The target is a DUF5082 domain-containing protein from Agrilactobacillus, possibly just one domain of it, and the binder is an 82-residue minibinder.

Target sequence: MNKIQQKAVRYAQMINGLVQNLEDNQSDLNGDFEKLKKAVETDTVADIPSDDYWAIQEHFQRGTDSYKDQLNKLKKTPAPARVAGTQFNLVSAYQDFVDGCQAMVDSMQDNRTISKSAFAAAEKAQDEASEKISKYIQKLTQLM

Starting binder: SEKAKKAIESFASRLLELGVDKEQLDNLEKGLKELAEAGDFDEIFDVVDEVVDNLPKESDPDKQRALLRIRKDFNNEIRALQ

Here is the predicted structure of the unmutated complex.
């Protein structure tokens, strides 16, 4: 396999790993996210036991850190030149997603309260970025 | 071509001045230079259009105008080499 073909294979493998990481982390975090979201929406965050609150926060931080690691792999894996624009846009969308995830962790305050507006803004940022990520991954599949 | 390389470097530098991330611009610059070396100028235009069209929206109309001028200047420089 020549160098151009090797680059395309490595990039495709990295993209497949990125998709898997997104799916695995969403599956892993979903239960704690739904528990926290329900508590925020019903004003019952104070009813969450202290140990559970910190465990959820730590779980979200681990997921965010996993996404940060994947973002670094995305940035550092050389892309085929023909997809350089889509790669550029995917990095930007993925960065926005990571920032949204970190903002959600940060909405969980040390006094065990959560700002409703910060939580909602973080969720919206994640959702909008996820939509873009899906669009750019689909475009990569079409161009590659 | 040395002229294509300089045009690509100027394009990246001007986007950096608008606040685009340096690491992203370094990677984009490498990709554009590979296309130029291969003579794939139509693909260069496609890549640049994709990036510029999907940069985050700016409420500052001066920044938006500067962005469109950067693309126009770059496209003119590359077309002059064909």
């Amino acid at each position: 396999m020549n160098k151009i073909q090797q680059k395309a294979v490595r990039y495709a493998q990295m993209i497949n790993g990125l998709v898997q990481n997104l799916e695995d982390n969403q599956s892993d975090l979903n239960g704690d996210f739904e528990k926290l979201k329900k508590a925020v929406e019903t004003d019952t965050v104070a009813d969450i036991p202290s140990d559970d609150y910190w465990a959820i926060q730590e779980h979200f931080q681990r997921g965010t850190d996993s996404y940060k690691d994947q973002l670094n792999k995305l940035k550092k894996t050389p892309a085929p030149a023909r997809v350089a624009g889509t790669q550029f846009n995917l990095v930007s969308a993925y960065q926005d997603f990571v920032d949204g995830c970190q903002a959600m962790v940060d909405s969980m305050q040390d006094n065990r309260t959560i700002s409703k507006s910060a939580f909602a803004a973080a969720e919206k940022a994640q959702d909008e970025a996820s939509e873009k990520i899906s669009k750019y991954i689909q475009k990569l599949t079409q161009l590659m | 071509s040395e002229k294509a390389k300089k045009a690509i470097e100027s394009f990246a530098s001007r986007l950096l001045e608008l606040g685009v991330d340096k690491e992203q611009l370094d990677n984009l610059e490498k990709g554009l230079k590979e296309l130029a070396e291969a003579g794939d100028f139509d693909e260069i235009f496609d890549v640049v259009d994709e990036v510029v069209d999907n940069l985050p929206k700016e409420s500052d109309p001066d920044k938006q105008r500067a962005l469109l001028r950067i693309r126009k200047d770059f496209n003119n420089e590359i077309r002059a080499l064909q």

The target's site runs from Leu74 to Ser92, across two helices and the loop between them, with Lys7, Tyr11, Tyr136 and Lys139 nearby. The binder faces it mainly with helices 2 and 3. Plausible as they may be, all structures and binding effects here are predictions, not measurements.

Each step edits the parent, the best design so far, and is compared with it. Edited residues are always the binder's. Edits come in pairs, so neither partner can take sole credit or blame.

Here's what p.Glu23Gln with p.Lys57Glu does to the starting binder: it lowers predicted affinity. On helix 2, Gln23 still lies against the target's Lys75 but lacks the charge for Glu23's salt bridge to Lys76, a possible cause. Loop position 57 has no lasting target contact either way.

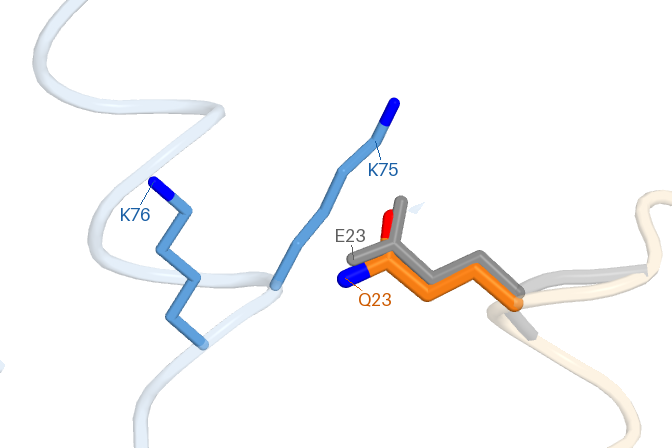
p.Glu23Gln beside target Lys75 and Lys76, with the old side chain gray, the new one orange and target residues blue. Each close-up shows one of several predicted models, with close polar atoms joined by dashes; the text goes by what most predictions agree on, which may be fewer bonds.

Predicted affinity following p.Leu28Ile and p.Asn54Val decreases sharply, and the variant cannot be placed reliably. In the parent, Leu28 on helix 2 rests on the target's Ala84 and Phe88, while Asn54 on helix 3 meets Asn89 and hydrogen-bonds to Tyr136. Both replacements branch close to the backbone, which may fit these helices poorly.

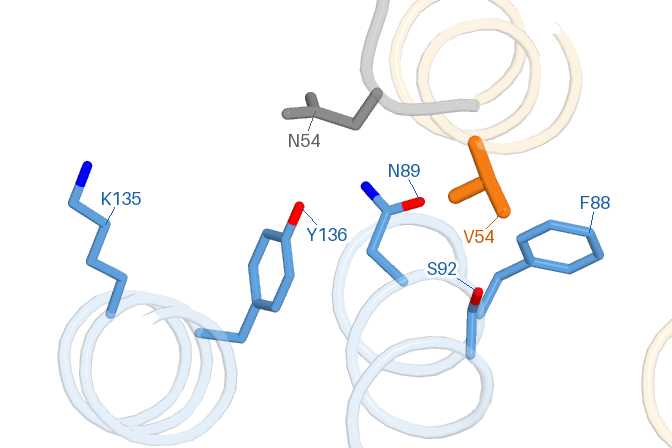
p.Asn54Val near target Phe88, Asn89 and Tyr136.

The thing to know about p.Gly31Met with p.Glu50Asp is that it greatly weakens the modelled interaction. No trustworthy pose emerges. Glu50 on helix 3 normally lies over the target's Gly85, hydrogen-bonds to Thr86 and Asn89, and pairs with Lys139. Aspartate may be too short for this, and methionine may crowd the spot where Gly31 on helix 2 skims Ala81 and Ala84.

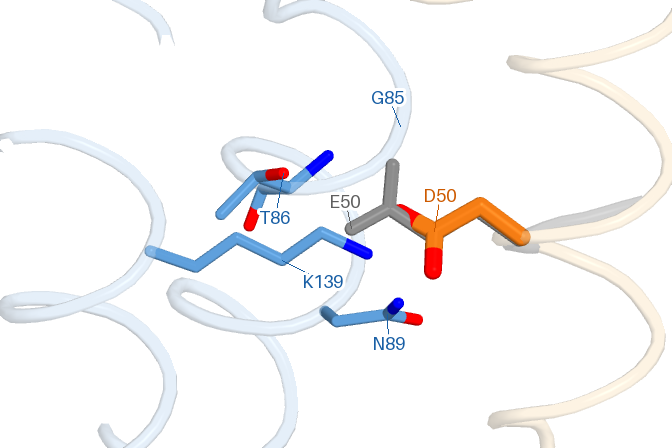
p.Glu50Asp laid onto the parent's pose, with target Gly85, Thr86, Asn89 and Lys139.

Following p.Val51Ser and p.Leu55Arg, the binder is expected to bind much more weakly. Val51 on helix 3 and Leu55 in the following loop both nestle against the target's Phe88. Ser51 keeps that contact but loses Gly85, and Arg55 only grazes the ring. Polar side chains probably cover this hydrophobic patch poorly.

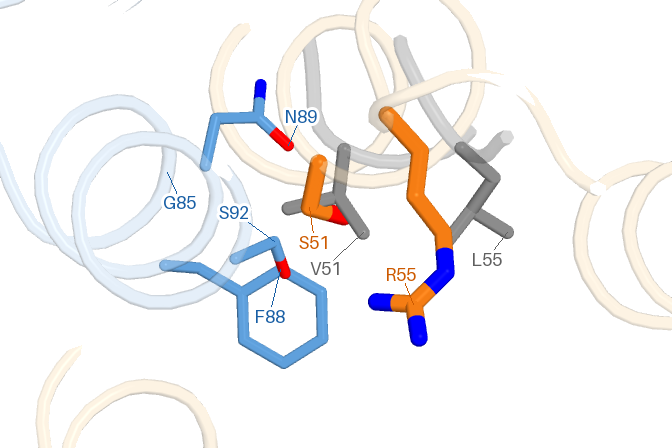
p.Val51Ser and p.Leu55Arg around target Gly85, Phe88 and Asn89.

In our computational screen, p.Leu25Ile with p.Val51Phe is predicted to weaken binding severely. The binder's placement becomes uncertain. Leu25 on helix 2 only brushes the target's Phe88, whereas Val51 fits against both it and Gly85, where a bulky ring may lack room.

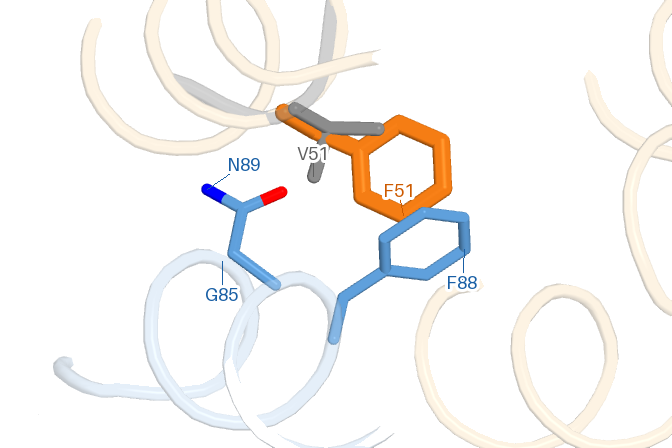
p.Val51Phe laid onto the parent's pose, with target Gly85, Phe88 and Asn89.

Here's what p.Glu34Tyr with p.Val51Pro does: it cuts predicted affinity steeply. On helix 2, Tyr34 trades a salt bridge with the target's Lys7 for contact with Ala81 and Arg82. Pro51 loses Gly85 and probably distorts helix 3. The binder shifts, breaking the hydrogen bond from its Gln24 to the target's Phe88 backbone.

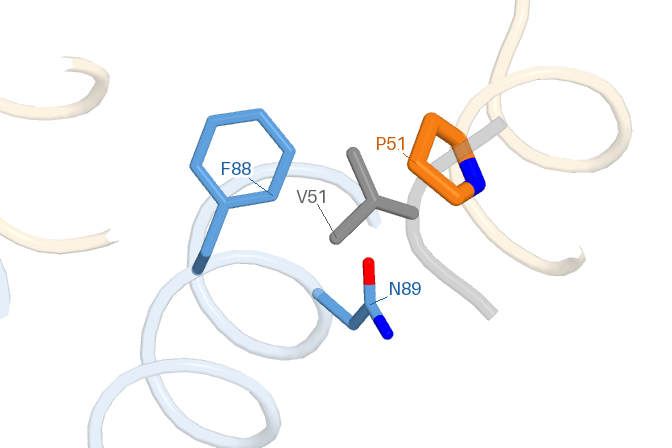
p.Val51Pro near target Phe88 and Asn89, with the parent laid onto the new pose.

Computed affinity following p.Gln24Arg and p.Glu34Asn falls far below the parent's, with no dependable pose. Gln24 on helix 2 normally lies against the target's Phe88 and Val91, hydrogen-bonding to the Phe88 backbone and to Ser92. Arginine may be too long for that niche, and neutral Asn34 cannot form a salt bridge with Lys7.

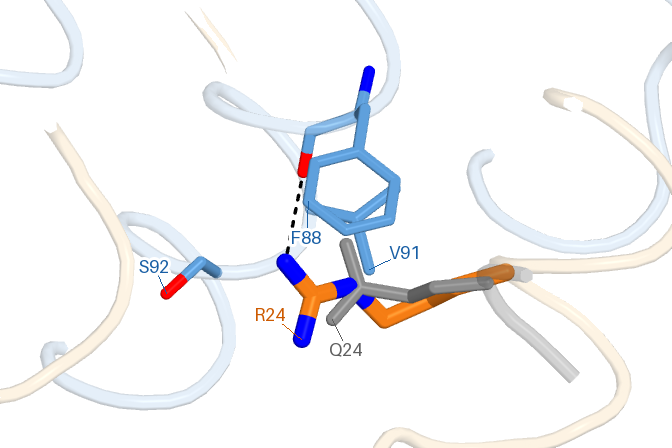
p.Gln24Arg near target Phe88, Val91 and Ser92.

The thing to know about p.Val20Ile with p.Glu50Arg is that it markedly weakens the predicted interaction. In the loop before helix 2, Ile20 touches the target's Phe88 as valine does. Arg50, however, gives up the glutamate's bonds and merely brushes Asn89 and Leu143, plausibly repelled by Lys139.

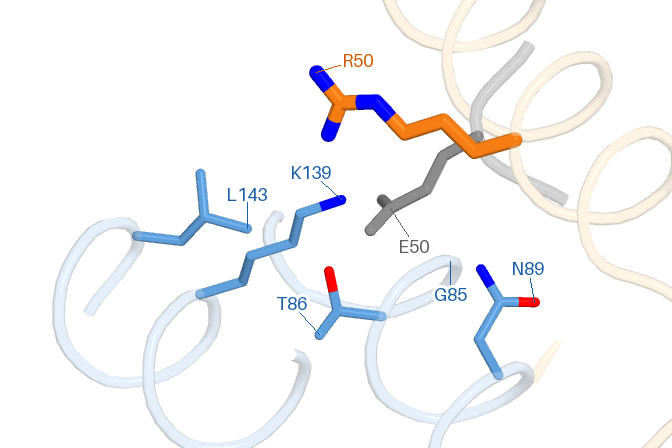
p.Glu50Arg with target Thr86, Asn89, Lys139 and Leu143.

Following p.Val20Trp and p.Gly31Lys, modelled binding is far weaker, and no convincing complex forms. Both edits add bulk, one beside the target's Phe88 and one over Ala81 and Ala84. As with methionine at 31, crowding is a reasonable guess.

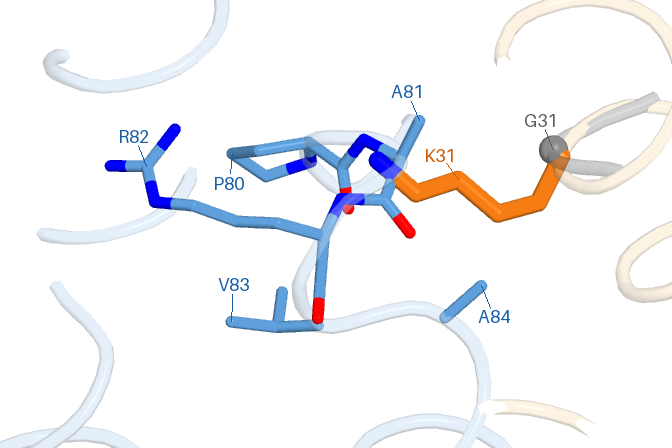
p.Gly31Lys laid onto the parent's pose, with target Pro80 through Ala84.

In our screen, p.Glu34Met with p.Leu35Tyr is predicted to weaken binding greatly. On helix 2, Tyr35 keeps leucine's contact with the target's Ala81 and adds a hydrogen bond to the Arg82 backbone. Met34 also reaches Ala81. These gains apparently fail to offset losing the Lys7 salt bridge and the contact between binder Val47 and target Ala84.

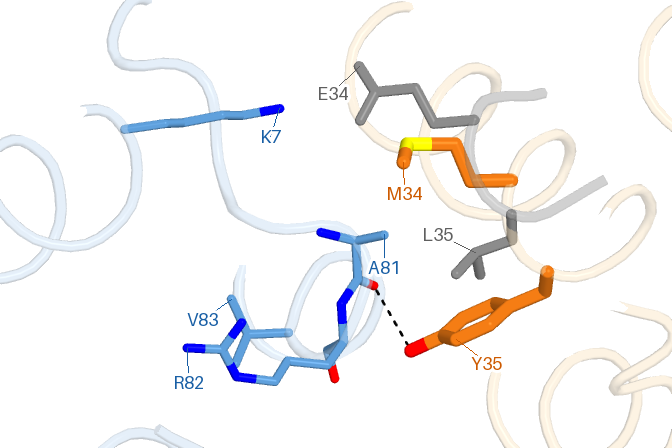
p.Leu35Tyr and p.Glu34Met with target Lys7, Ala81 and Arg82.

Here's what p.Gln24His with p.Glu50Thr does: it lowers computed affinity a great deal. His24 preserves much of glutamine's fit at the target's Phe88 and Val91, though not the Ser92 hydrogen bond. Short, uncharged Thr50 just skims Asn89 and leaves Thr86 and Lys139 behind, which looks like the larger loss.

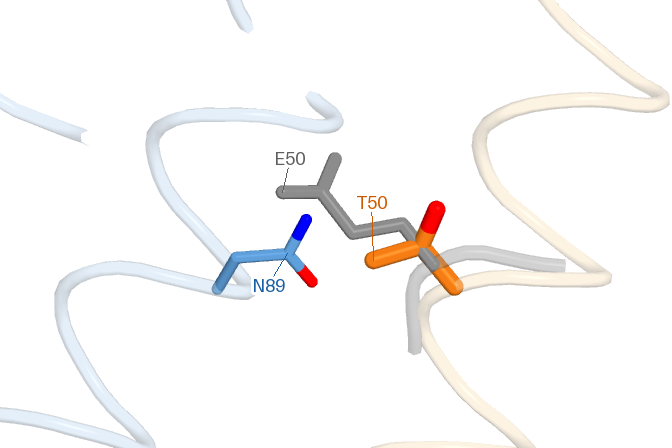
p.Glu50Thr near target Asn89, with the parent laid onto the new pose.

Predicted affinity following p.Asn27Val and p.Asn54Thr drops heavily. On helix 2, valine cannot make Asn27's side-chain hydrogen bond to the target's Lys75 backbone. Thr54 bonds to Asn89 instead of Tyr136, and nearby binder Glu50 loses its bonds to the Thr86 backbone and Asn89. Branching at 54 may again be awkward.

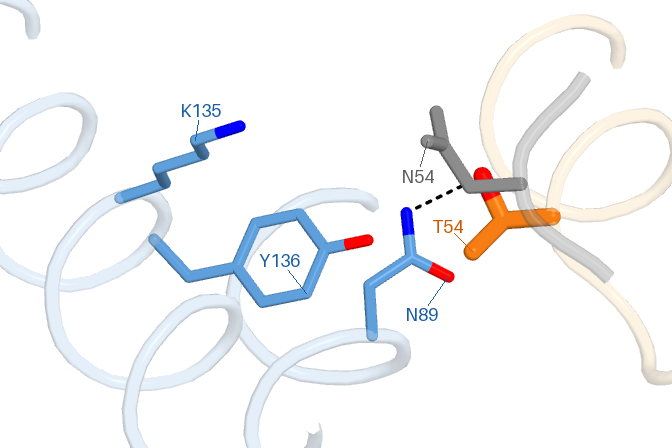
p.Asn54Thr with target Asn89, Lys135 and Tyr136.

The thing to know about p.Glu34Ile with p.Leu55Glu is that it weakens the modelled interaction. Ile34 swaps the salt bridge to the target's Lys7 for contact with Ala81, and Glu55 leaves Phe88, as might be expected of a charge beside a hydrophobic ring. The binder slides, and its Gln24 loses the Phe88 backbone bond.

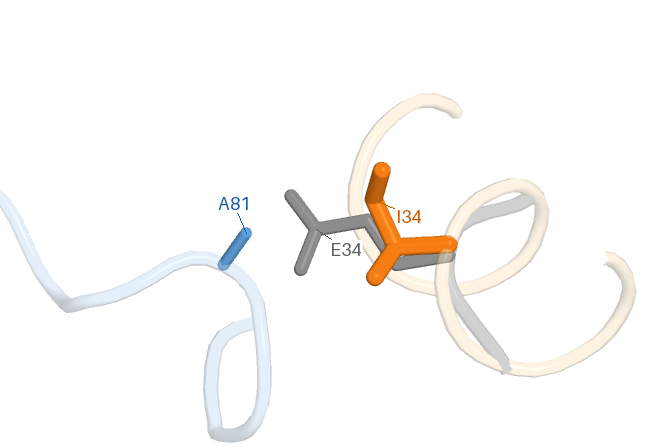
p.Glu34Ile near target Ala81, with the parent laid onto the new pose.

Following p.Glu23Tyr and p.Leu35Glu, the binder is expected to bind more weakly. Tyr23 lies along the target's Lys75 and Lys76 without a salt bridge. Glu35 hardly reaches Ala81, whose methyl group probably suits leucine better. Binder Val47 and Glu50 also lose contacts.

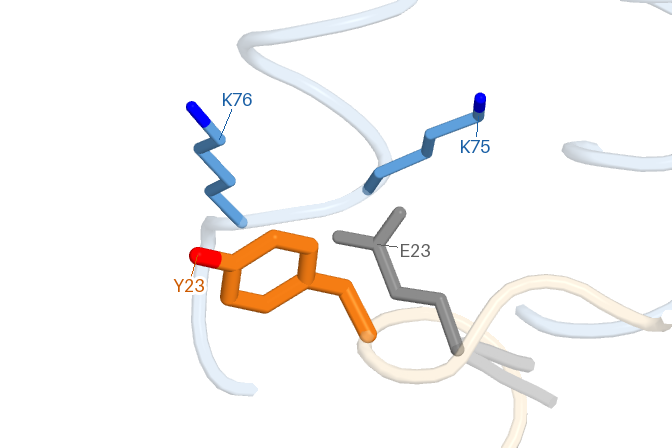
p.Glu23Tyr beside target Lys75 and Lys76.

In our screen, p.Asn27Arg with p.Glu43Ile is predicted to strengthen binding. Arg27 keeps the hydrogen bond to the target's Lys75 backbone and adds one to that of Thr77, as its long, donor-rich side chain suits exposed carbonyls. On helix 3, Ile43 settles against Arg82, which glutamate only grazes. Binder Glu23 lets go of Lys75 and Lys76, so that salt bridge appears dispensable. Both edits carry forward into a new parent.

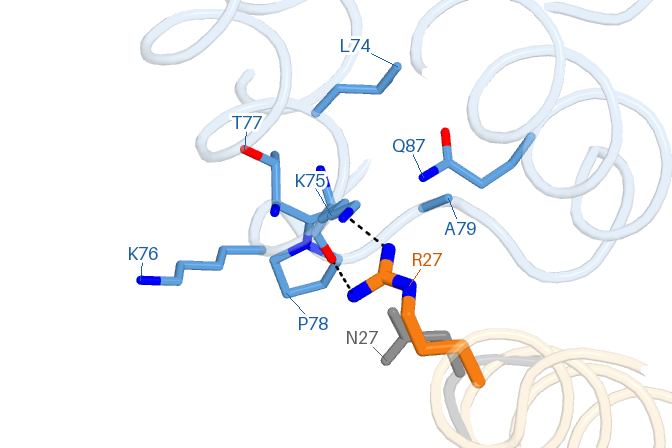
p.Asn27Arg along target Lys75, Thr77 and Gln87.

Here's what p.Arg27Tyr with p.Glu50Lys does to this parent: it lowers predicted affinity drastically. The binder has no reliable placement. Tyrosine is unlikely to reproduce arginine's bonds to the target's loop backbone, and Lys50 would bring a positive charge toward Lys139.

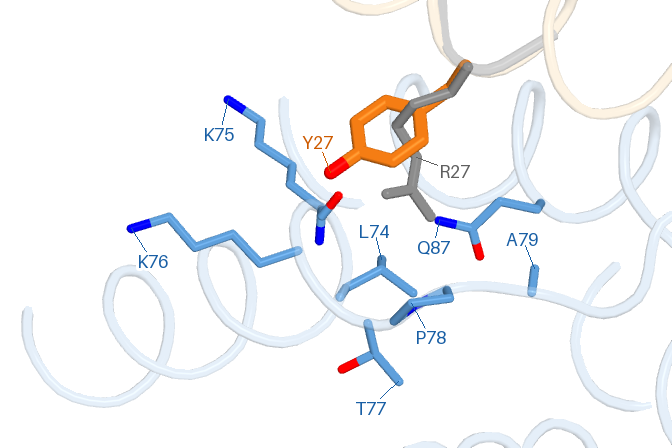
p.Arg27Tyr laid onto the parent's pose, with target Lys75, Thr77 and Gln87.

Modelled affinity following p.Val20Asn and p.Glu50Ile decreases. Asn20 still touches the target's Phe88. Ile50 retains contact with Gly85 and Lys139 and the backbone bond to Asn89, perhaps why the drop is milder than with other replacements here. The Thr86 bonds and the salt bridge are gone, as are binder Gln24's hydrogen bonds.

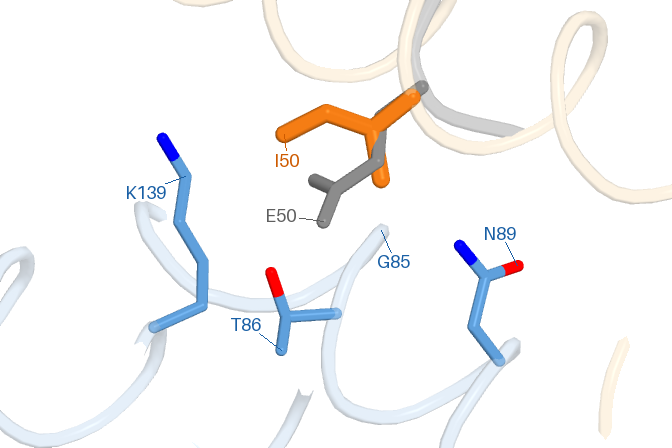
p.Glu50Ile with target Gly85, Thr86, Asn89 and Lys139.

The thing to know about p.Gln24Leu with p.Leu35Trp is that it severely weakens the computed interaction. The pose is left unresolved. Leucine's side chain cannot hydrogen-bond to the target's Phe88 backbone or Ser92, and tryptophan may be too large beside Ala81.

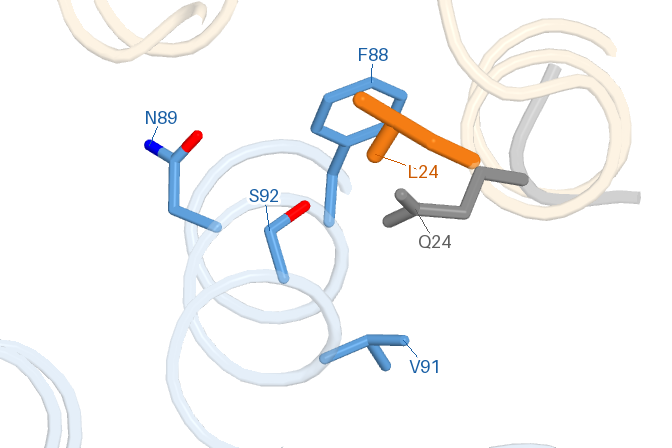
p.Gln24Leu laid onto the parent's pose, with target Phe88, Val91 and Ser92.

Following p.Asn54Gly and p.Arg69Gln, the binder is predicted to bind more strongly. Gly54 gives up the hydrogen bond to the target's Tyr136 and only skims Asn89, while position 69 on helix 4 has no lasting target contact before or after. The contacts do not explain the gain, though they suggest the Tyr136 bond is optional. Both edits are kept.

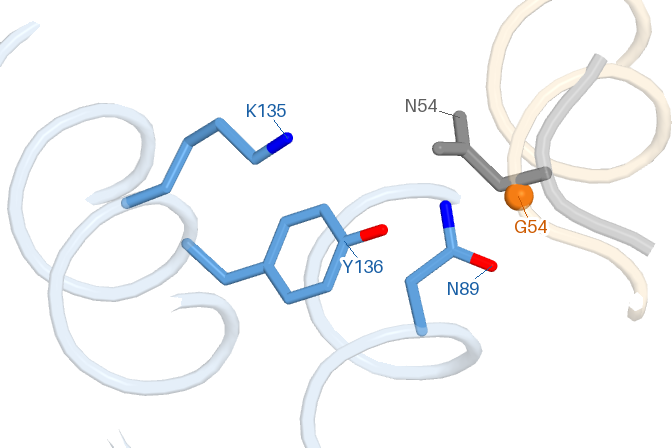
p.Asn54Gly with target Asn89, Lys135 and Tyr136.

The best design overall carries p.Asn27Arg, p.Glu43Ile, p.Asn54Gly and p.Arg69Gln. Its predicted binding is far better than the starting binder's, and its interface is modelled with confidence.

Final binder: SEKAKKAIESFASRLLELGVDKEQLDRLEKGLKELAEAGDFDIIFDVVDEVVDGLPKESDPDKQRALLQIRKDFNNEIRALQ

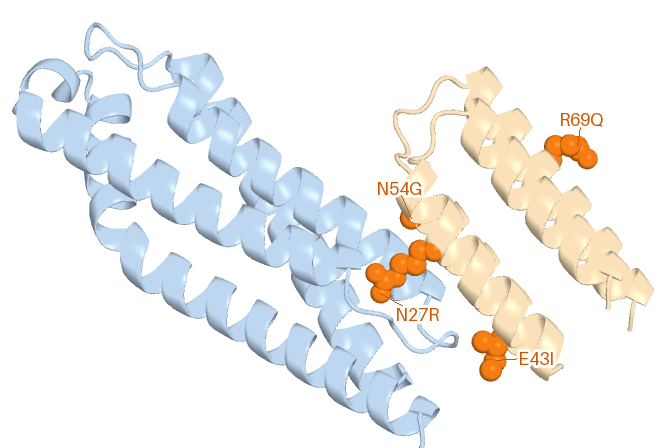
The final complex, with the target pale blue, the binder pale orange and side chains that differ from the start as orange spheres.

For this target, the predictions favor a hydrophobic cover for Ala81, Ala84, Gly85 and Phe88, supplied by the binder's Val20, Leu28, Leu35, Val47, Val51 and Leu55, with Gly31 left small. Around it they favor well-placed polar groups on the binder: Glu50 for the target's Thr86, Asn89 and Lys139, Gln24 for the Phe88 backbone and Ser92, and Glu34 for Lys7. Binder Arg27 at the loop backbone with Ile43 against target Arg82 is a favored pair, as is Gly54 with Gln69.

Within the limits of paired edits, the predictions argue against replacing the binder's Glu50, Gln24 or Glu34, adding bulk at 31, putting aromatic rings at 20, 35 or 51, serine or proline at 51, charges at 35 or 55, and valine or threonine at 54.